The target is the putative Se/S carrier protein-like domain-containing protein from Petrotogaceae.

Target sequence: MSENLRTTLDLNEVIIITNYELIEAKKLLEKEKIFSKIFPAPKTVLEACSPVLMISNKDEKKVLKVFENNGIFYKTLIIEKNIIWELLKR

Starting nanobody, numbered sequentially along the chain: QVQLQESGGGLVQAGGSLRLSCAASGSSFRIPRMGWYRQAPGKEREFVATINLLGSTKYADSVKGRFTISRDNAKNTVYLQMNSLKPEDTAVYYCAVPPGPSYSSLDYIDYWGQGTQVTVSS

Backbone model:
């Protein structure tokens, strides 16, 4: 009946995408009504030299299907507890 | 850092079978796509098979129907079941982590395993 709503506090999965495709990836998720945000790379994700895309891991299957269907290059998926809290502080 | 270790290679007669394994270690990260590649002596490294987290697979035409890729997400391990082996399957087999849709292009692969030798005698 009603859709599950996501907020920033639900974001717990980091997706590392090449800089060229990061904005396009976010636009694709918005088109599919999947909540996401772009954040600076957290210190625990040292492989990312640039902003990262964050999603709720509850949406992971939908996100992966969208990216594979649209040819979005992604290198890895990282589930990080408390990472959003760290990024939102100060 | 993802570290890849292949195993299961060896010498086998034509028509025989082998099962290769590749364990990924070195982080708690989940690996969205893993693949197998091979290189025969004097030839370029080529794509063999790939599998993603959703279980979707792709195969090179030369191995379709004979090879099956699978994965165990709990062990972060990918397998290649090779049946009906032919002498032309002789090669060093490499595990790799391709980015999403670019599984057939070697240019995007930064991490390779050390390889495991498969030799198929006639």
């Amino acid at each position: 009946m009603s859709e599950n709503l996501r907020t920033t506090l639900d974001l717990n999965e980091v997706i590392i995408i090449t800089n060229y495709e990061l904005i396009e990836a976010k636009k694709l998720l918005e088109k599919e009504k999947i909540f996401s945000k772009i954040f600076p790379a957290p210190k625990t994700v040292l492989e990312a030299c640039s902003p990262v895309l964050m999603i709720s891991n509850k949406d992971e299957k939908k996100v992966l299907k969208v990216f594979e269907n649209n040819g979005i290059f992604y290198k890895t998926l990282i589930i990080e507890k408390n990472i959003i809290w760290e990024l939102l502080k100060r | 850092q993802v570290q890849l270790q292949e195993s299961g290679g060896g010498l086998v007669q034509a028509g025989g079978s082998l099962r290769l394994s590749c364990a990924a270690s070195g982080s708690s990260f989940r690996i969205p796509r893993m693949g197998w590649y091979r290189q025969a002596p004097g030839k370029e490294r080529e794509f063999v098979a790939t599998i993603n987290l959703l279980g979707s697979t792709k195969y090179a035409d030369s191995v379709k129907g004979r090879f099956t890729i699978s994965r165990d997400n709990a062990k972060n391990t990918v397998y290649l079941q090779m049946n009906s082996l032919k002498p032309e399957d002789t090669a060093v087999y490499y595990c790799a982590v391709p980015p999403g849709p670019s599984y057939s292009s070697l240019d995007y692969i930064d991490y390779w395993g050390q390889g495991t030798q498969v030799t198929v005698s006639s």

All structures and binding outcomes here are computed predictions, and none has been tested by experiment.

## Variant 1: L54N and Y108H

With L54N in CDR2 and Y108H in CDR3, the nanobody scores below the starting design, which remains the running best. Neither sequence can be placed on the target with confidence, so contacts cannot explain the difference.

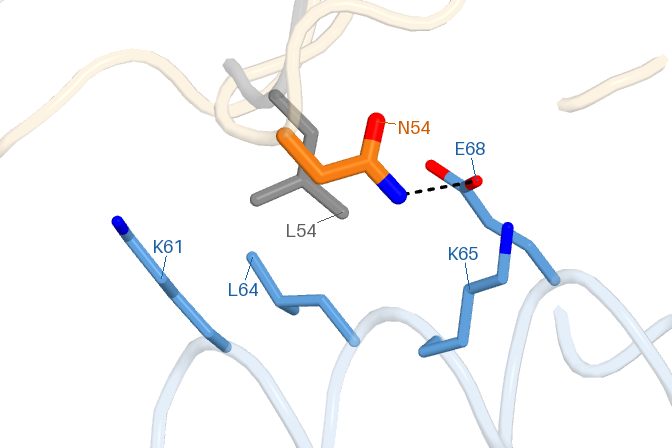
L54N near target Lys61, Leu64, Lys65 and Glu68, with the old side chain gray, the new one orange and target residues blue. These views use one predicted model apiece and draw its polar contacts as dashes; some don't hold up in repeat predictions, and the text doesn't count them.

## Variant 2: S56D, P99R and D110E

S56D in CDR2 joins P99R and D110E in CDR3, and computed binding goes up sharply. The nanobody now has a credible pose, yet the new residues hardly take part: Arg99 grazes target Phe73, while Asp56 and Glu110 find no consistent partner. The effect may be indirect, perhaps through freeing CDR3 from a proline, but no substitution can be credited alone. All three are carried forward.

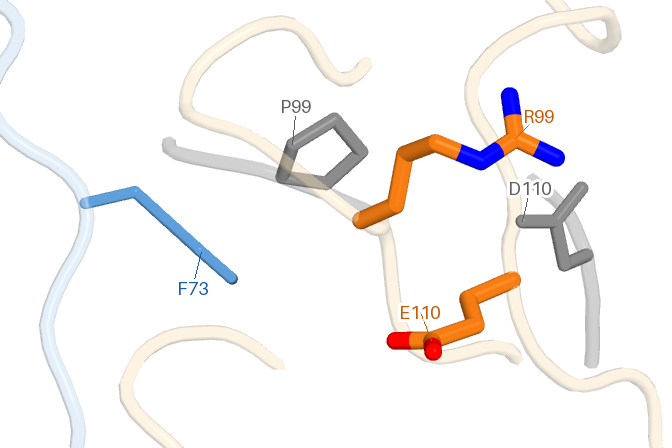
P99R and D110E with target Phe73, the old binder superposed on the new pose.

## Variant 3: R30N and G100Q

R30N in CDR1 with G100Q in CDR3 scores far below the running best. Before the change, binder Arg30 forms salt bridges with target Glu13 and Glu60 and hydrogen-bonds to target Thr76, including backbone to backbone. Binder Gly100 only brushes target Phe73. The variant has no reliable pose, plausibly because a short, neutral asparagine cannot replace those salt bridges.

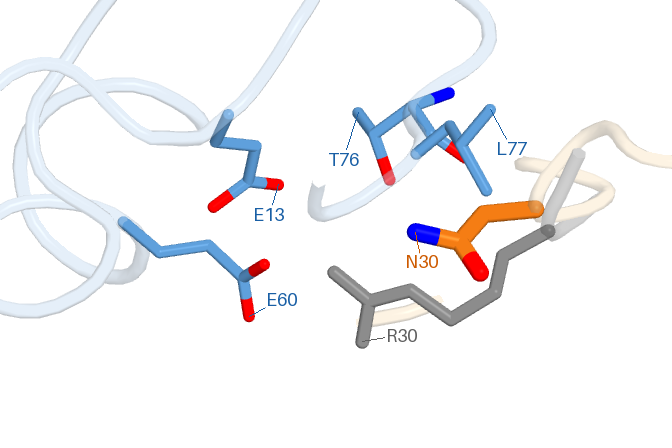
R30N laid onto the earlier pose, with target Glu13, Glu60, Thr76 and Leu77.

## Variant 4: F29L, R99P and P101T

The modelled interface deteriorates badly with F29L in CDR1 and R99P and P101T in CDR3. Binder Phe29 lies against target Ile16, Val45, Glu47 and the strand from Lys75 to Leu77, whereas the smaller leucine, in a shifted pose, meets only target Ile78. The restored Pro99 rests on target Phe73, but binder Pro32 loses that ring, and position 101 leaves it for target Glu68 and Gly71. Reduced nonpolar packing is a likely cost.

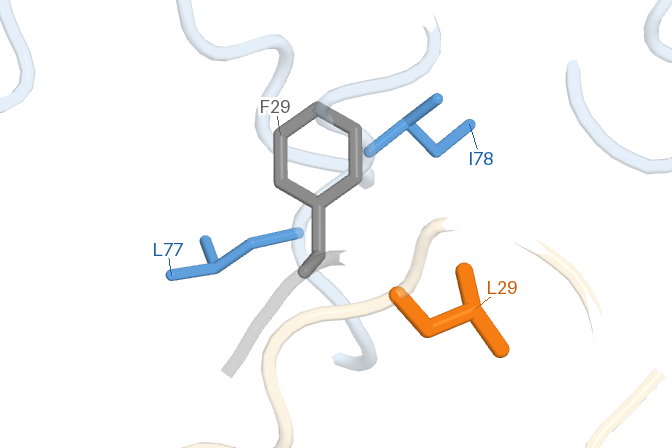
F29L beside target Leu77 and Ile78, the old binder superposed on the new pose.

## Variant 5: R33H and S102N

Carrying R33H in CDR1 and S102N in CDR3, the nanobody is predicted to bind more tightly. Where Arg33 only skims target Glu68, His33 sits against target Phe73 and Tyr74 and hydrogen-bonds to the Tyr74 backbone. A compact polar ring seems well suited to this aromatic patch.

The pose also shifts. Binder Ser28 gains a hydrogen bond to target Glu80, and binder Phe29 exchanges target Ile16, Lys75 and Leu77 for Ile78 and Ile83. Position 102 has no stable contact before or after, which points to His33 without isolating it. Both substitutions enter the running best.

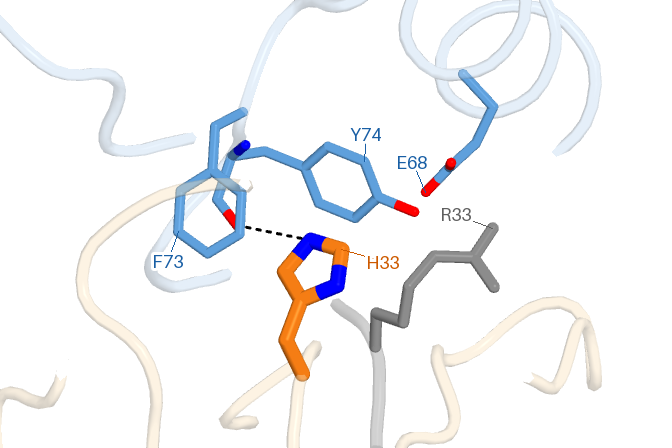
R33H with target Glu68, Phe73 and Tyr74.

## Variant 6: R30E and H33L

Computed binding drops steeply with R30E and H33L, both in CDR1, and the pose becomes uncertain. In the running best, Arg30 forms a salt bridge with target Glu60 and lies along target Leu77, their backbones hydrogen-bonded. Glutamate would probably be repelled by Glu60, and the leucine side chain at 33 cannot hydrogen-bond to the backbone of target Tyr74.

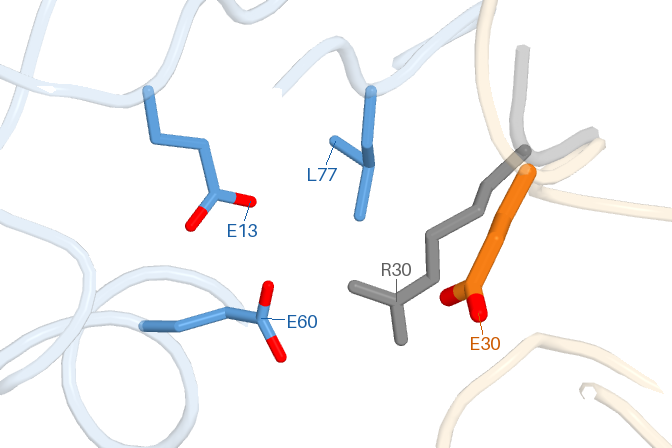
R30E laid onto the earlier pose, near target Glu13, Glu60 and Leu77.

## Variant 7: P32F and E110Y

P32F in CDR1 and E110Y in CDR3 give a variant predicted to bind far worse, with no dependable placement. Binder Pro32 fits against target Tyr74, Lys75 and Thr76, where phenylalanine may be too bulky or may reshape the loop. Binder Glu110 by now has a salt bridge to target Lys75, which neutral tyrosine cannot keep. Either change could be responsible.

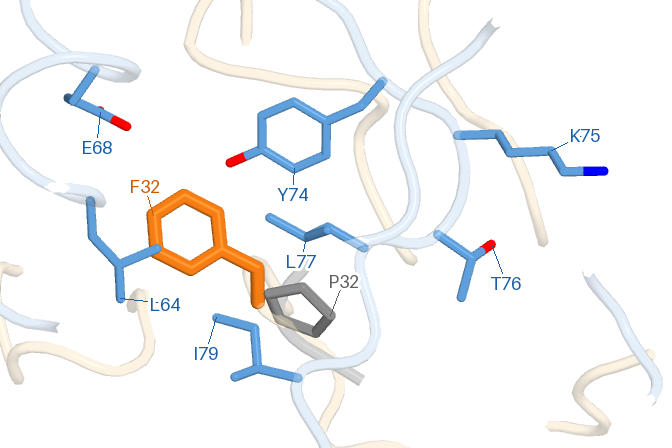
P32F among target residues including Tyr74, Lys75, Thr76 and Leu77.

## Variant 8: F29W, N52R and G100K

F29W, N52R and G100K, one in each CDR, together score far below the running best. Trp29 keeps target Val45 and Thr76 and adds Glu47, but loses Ile78, Glu80 and Ile83. Arg52 makes a salt bridge to target Glu68 in place of the Asn52 hydrogen bond, and Lys100 loses glycine's faint contact with target Phe73. The new charge pair does not rescue the combination, possibly because packing against the isoleucines matters more.

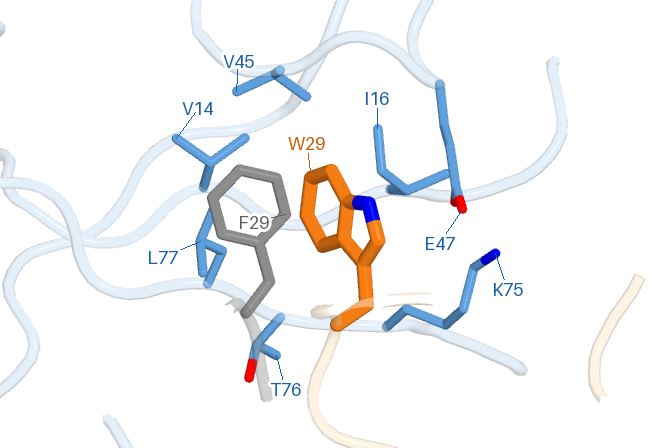
F29W with target residues including Val45, Glu47 and Thr76.

## Variant 9: R30K and P101W

With R30K in CDR1 and P101W in CDR3, the nanobody is predicted to bind much more weakly. Lys30 keeps the salt bridge to target Glu60 and the backbone bond to Leu77, and even reaches Glu13, but lacks arginine's packing against Leu77. Trp101 hydrogen-bonds to target Glu68 instead of covering Phe73 as proline does. Although binder Arg99 settles against Phe73, binder His33 loses both that ring and its bond to target Tyr74. Keeping the positive charge is apparently insufficient when this packing is disturbed.

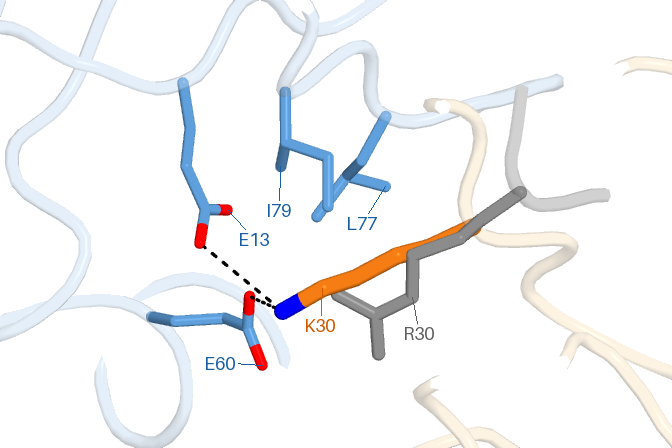
R30K with target Glu13, Glu60, Leu77 and Ile79.

## Variant 10: R30G and L54W

Under R30G in CDR1 and L54W in CDR2, the modelled interface deteriorates severely, leaving no trustworthy pose. Glycine removes the side chain that engages target Glu60 and Leu77. Binder Leu54 leans on Leu64 and Lys65 of a target helix, where tryptophan may be hard to accommodate.

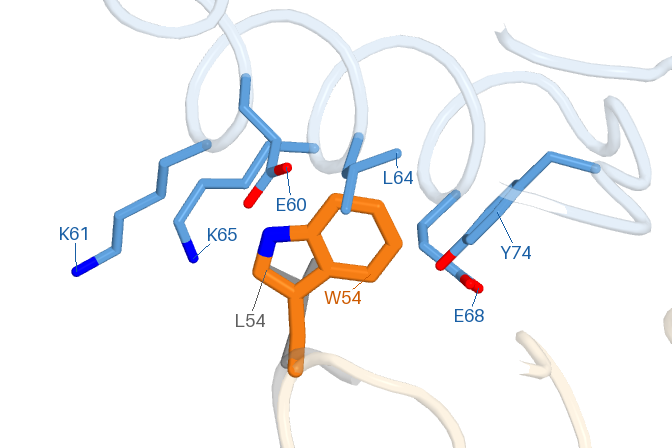
L54W laid onto the earlier pose, near target Lys61, Leu64, Lys65 and Glu68.

## Variant 11: R30Y and N52D

R30Y in CDR1 and N52D in CDR2 send computed binding far down. No convincing pose emerges, but charge offers an explanation. Tyrosine gives up the salt bridge to target Glu60, while aspartate puts a negative charge where binder Asn52 hydrogen-bonds to target Glu68.

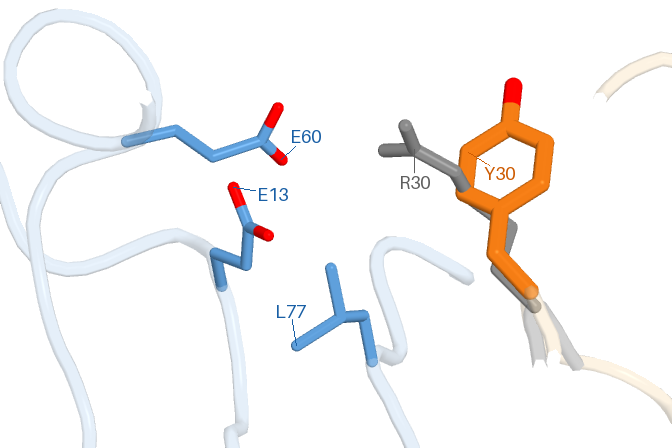
R30Y laid onto the earlier pose, with target Glu13, Glu60 and Leu77.

## Variant 12: G100D and Y103F

The CDR3 pair G100D and Y103F scores below the running best. Both positions make only glancing contact with target Phe73, before and after, so the contacts do not account for the decline.

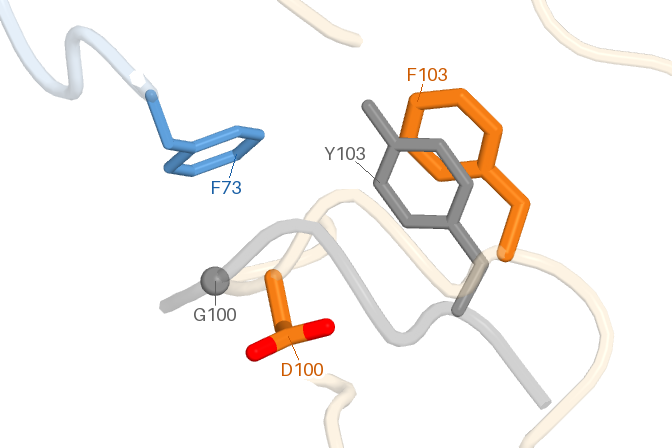
G100D and Y103F beside target Phe73.

## Variant 13: F29W, N52T and L54Q

Combining F29W in CDR1 with N52T and L54Q in CDR2 yields a nanobody predicted to bind far worse, its position on the target unresolved. Tryptophan may again fit poorly where Phe29 meets target Ile78 and Ile83. Threonine may be too short to reach target Glu68, and glutamine is a more polar partner than leucine for target Leu64. These effects cannot be separated.

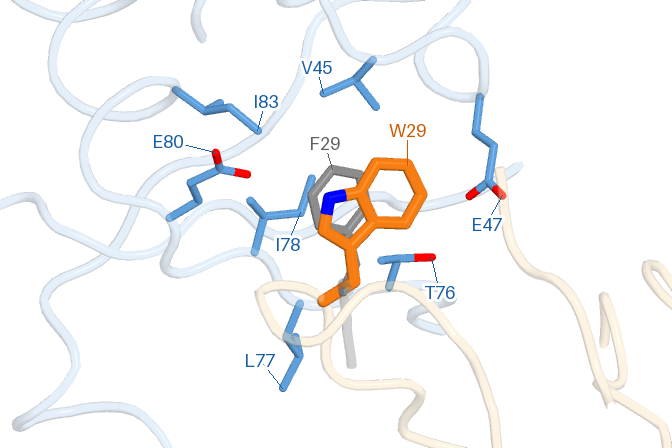
F29W with target residues including Val45, Thr76, Ile78, Glu80 and Ile83.

## Variant 14: H33F and Y111N

After H33F in CDR1 and Y111N in CDR3, computed binding falls a long way, and the pose is no longer reliable. Phenylalanine preserves a ring at 33 but has no side-chain group to hydrogen-bond to target Tyr74, suggesting that aromatic character alone is insufficient. Binder Tyr111 only grazes target Glu47, though it might also support the shape of CDR3.

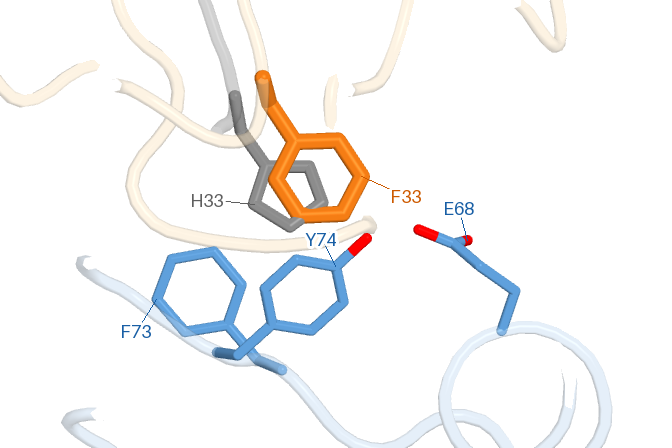
H33F near target Glu68, Phe73 and Tyr74.

## Variant 15: G100D and P101G

The variant with G100D and P101G, neighbours in CDR3, is predicted to bind more weakly. Asp100 now rests against target Phe73, but Gly101 retains little of proline's contact with that ring. Binder Arg30 gains a salt bridge to target Glu13, which does not make up the difference. Losing proline's rigidity and nonpolar surface may hurt, although Asp100, also present in variant 12, could contribute.

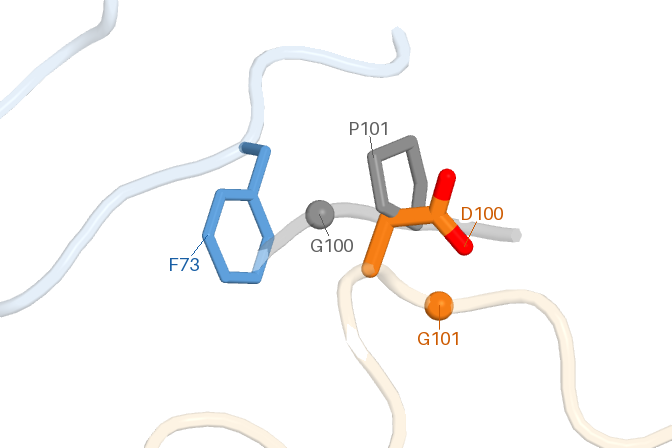
G100D and P101G with target Phe73.

## Variant 16: L53W and Y103W

With L53W in CDR2 and Y103W in CDR3, the modelled interface improves. Trp53 preserves leucine's packing against target Leu64 and Leu77 and adds a hydrogen bond to target Glu60, while binder Arg30 gains contact with target Ile79. An indole suits such a site, offering a broad nonpolar face to the leucines and an NH to the carboxylate. Trp103 has no persistent contact, where tyrosine brushes target Phe73, so Trp53 is the likelier contributor, though it is not tested alone. Both join the running best.

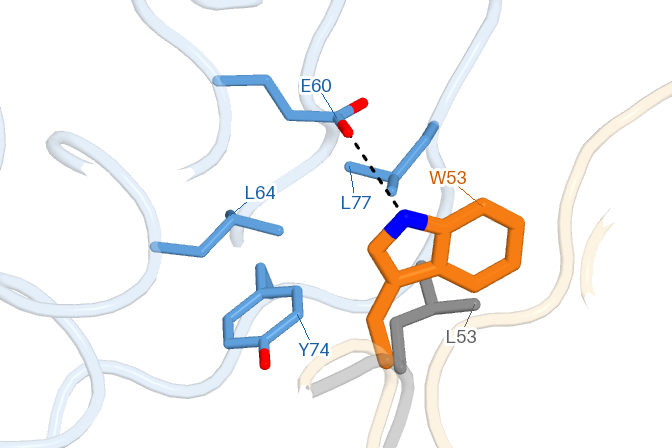
L53W among target Glu60, Leu64, Tyr74 and Leu77.

## Variant 17: R30V and L54Y

R30V in CDR1 plus L54Y in CDR2 scores far below the new running best and cannot be placed with confidence. Valine lacks the charge and reach with which Arg30 engages target Glu60, Leu77 and Ile79. Tyrosine may also crowd the target helix, where binder Leu54 fits against Lys61, Leu64 and Lys65.

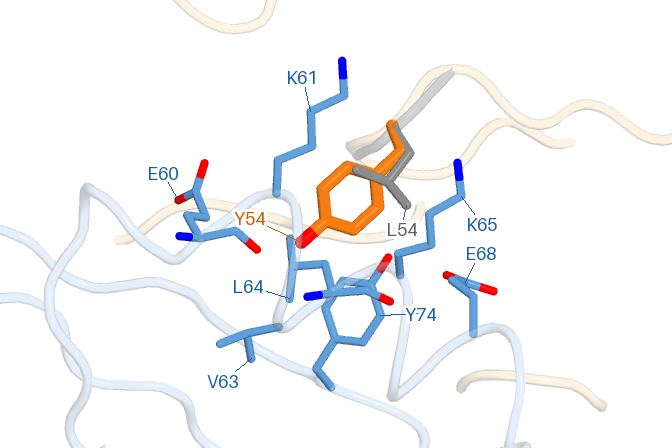
L54Y laid onto the earlier pose, near target Lys61, Leu64, Lys65 and Glu68.

## Variant 18: H33Q and P101F

Given H33Q in CDR1 and P101F in CDR3, the nanobody is predicted to bind much worse, and no dependable pose remains. Both replaced residues lie against target Phe73. Glutamine can hydrogen-bond but lacks histidine's ring, while phenylalanine adds bulk and releases proline's backbone constraint, so the fit around Phe73 probably suffers.

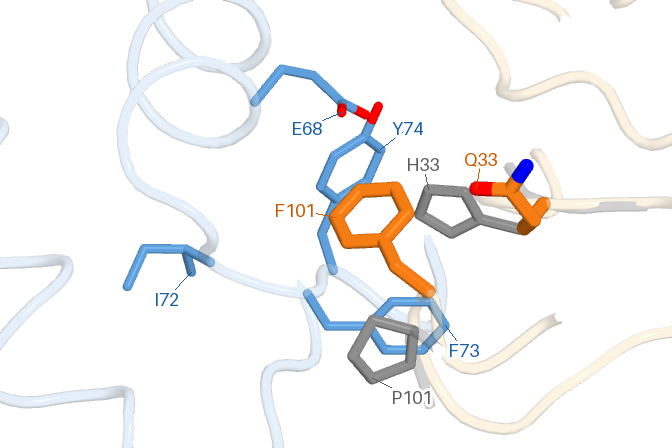
H33Q and P101F laid onto the earlier pose, with target Glu68, Ile72, Phe73 and Tyr74.

## What this target wants

The best design overall is variant 16, which is predicted to bind far better than the start and has a confidently modelled interface. It carries R33H, L53W, S56D, P99R, S102N, Y103W and D110E.

Final sequence: QVQLQESGGGLVQAGGSLRLSCAASGSSFRIPHMGWYRQAPGKEREFVATINWLGDTKYADSVKGRFTISRDNAKNTVYLQMNSLKPEDTAVYYCAVPRGPNWSSLDYIEYWGQGTQVTVSS

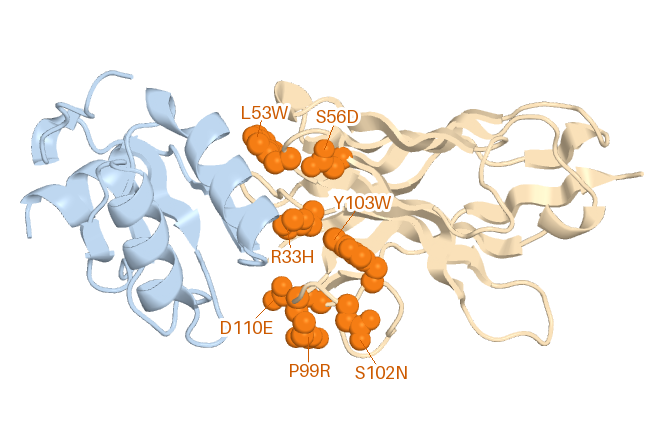
The final complex, with the target pale blue, the binder pale orange and side chains that differ from the start as orange spheres.

The predictions favor a CDR1 that runs along the target strand from Lys75 to Ile78. Binder Phe29 covers target Val45, Ile78 and Ile83, binder Ser28 hydrogen-bonds to target Glu80, and the compact Pro32 sits against the strand. Position 30 appears to need arginine, which combines a salt bridge to target Glu60 with packing and a backbone bond at Leu77. At 33, histidine supplies both a ring for target Phe73 and a hydrogen bond to Tyr74.

Against the target helix, the favored CDR2 has a neutral hydrogen-bonding Asn52 for target Glu68, Trp53 spanning target Glu60, Leu64 and Leu77, and a medium-sized nonpolar Leu54. In CDR3, Pro98 and Pro101 contact target Phe73, and the acidic Glu110 pairs with target Lys75. Arg99 and Asp56 belong to the set that first yields a credible pose, but their individual value is unknown, and Asp56 ends up near the like charge of target Glu68.

The predictions disfavor variants that replace Arg30, His33 or Gly100, resize Phe29, remove Pro32 or Pro101, or put polar or bulky aromatic residues at 54. Because every variant changes several residues at once, these preferences are inferences from recurring patterns and modelled contacts.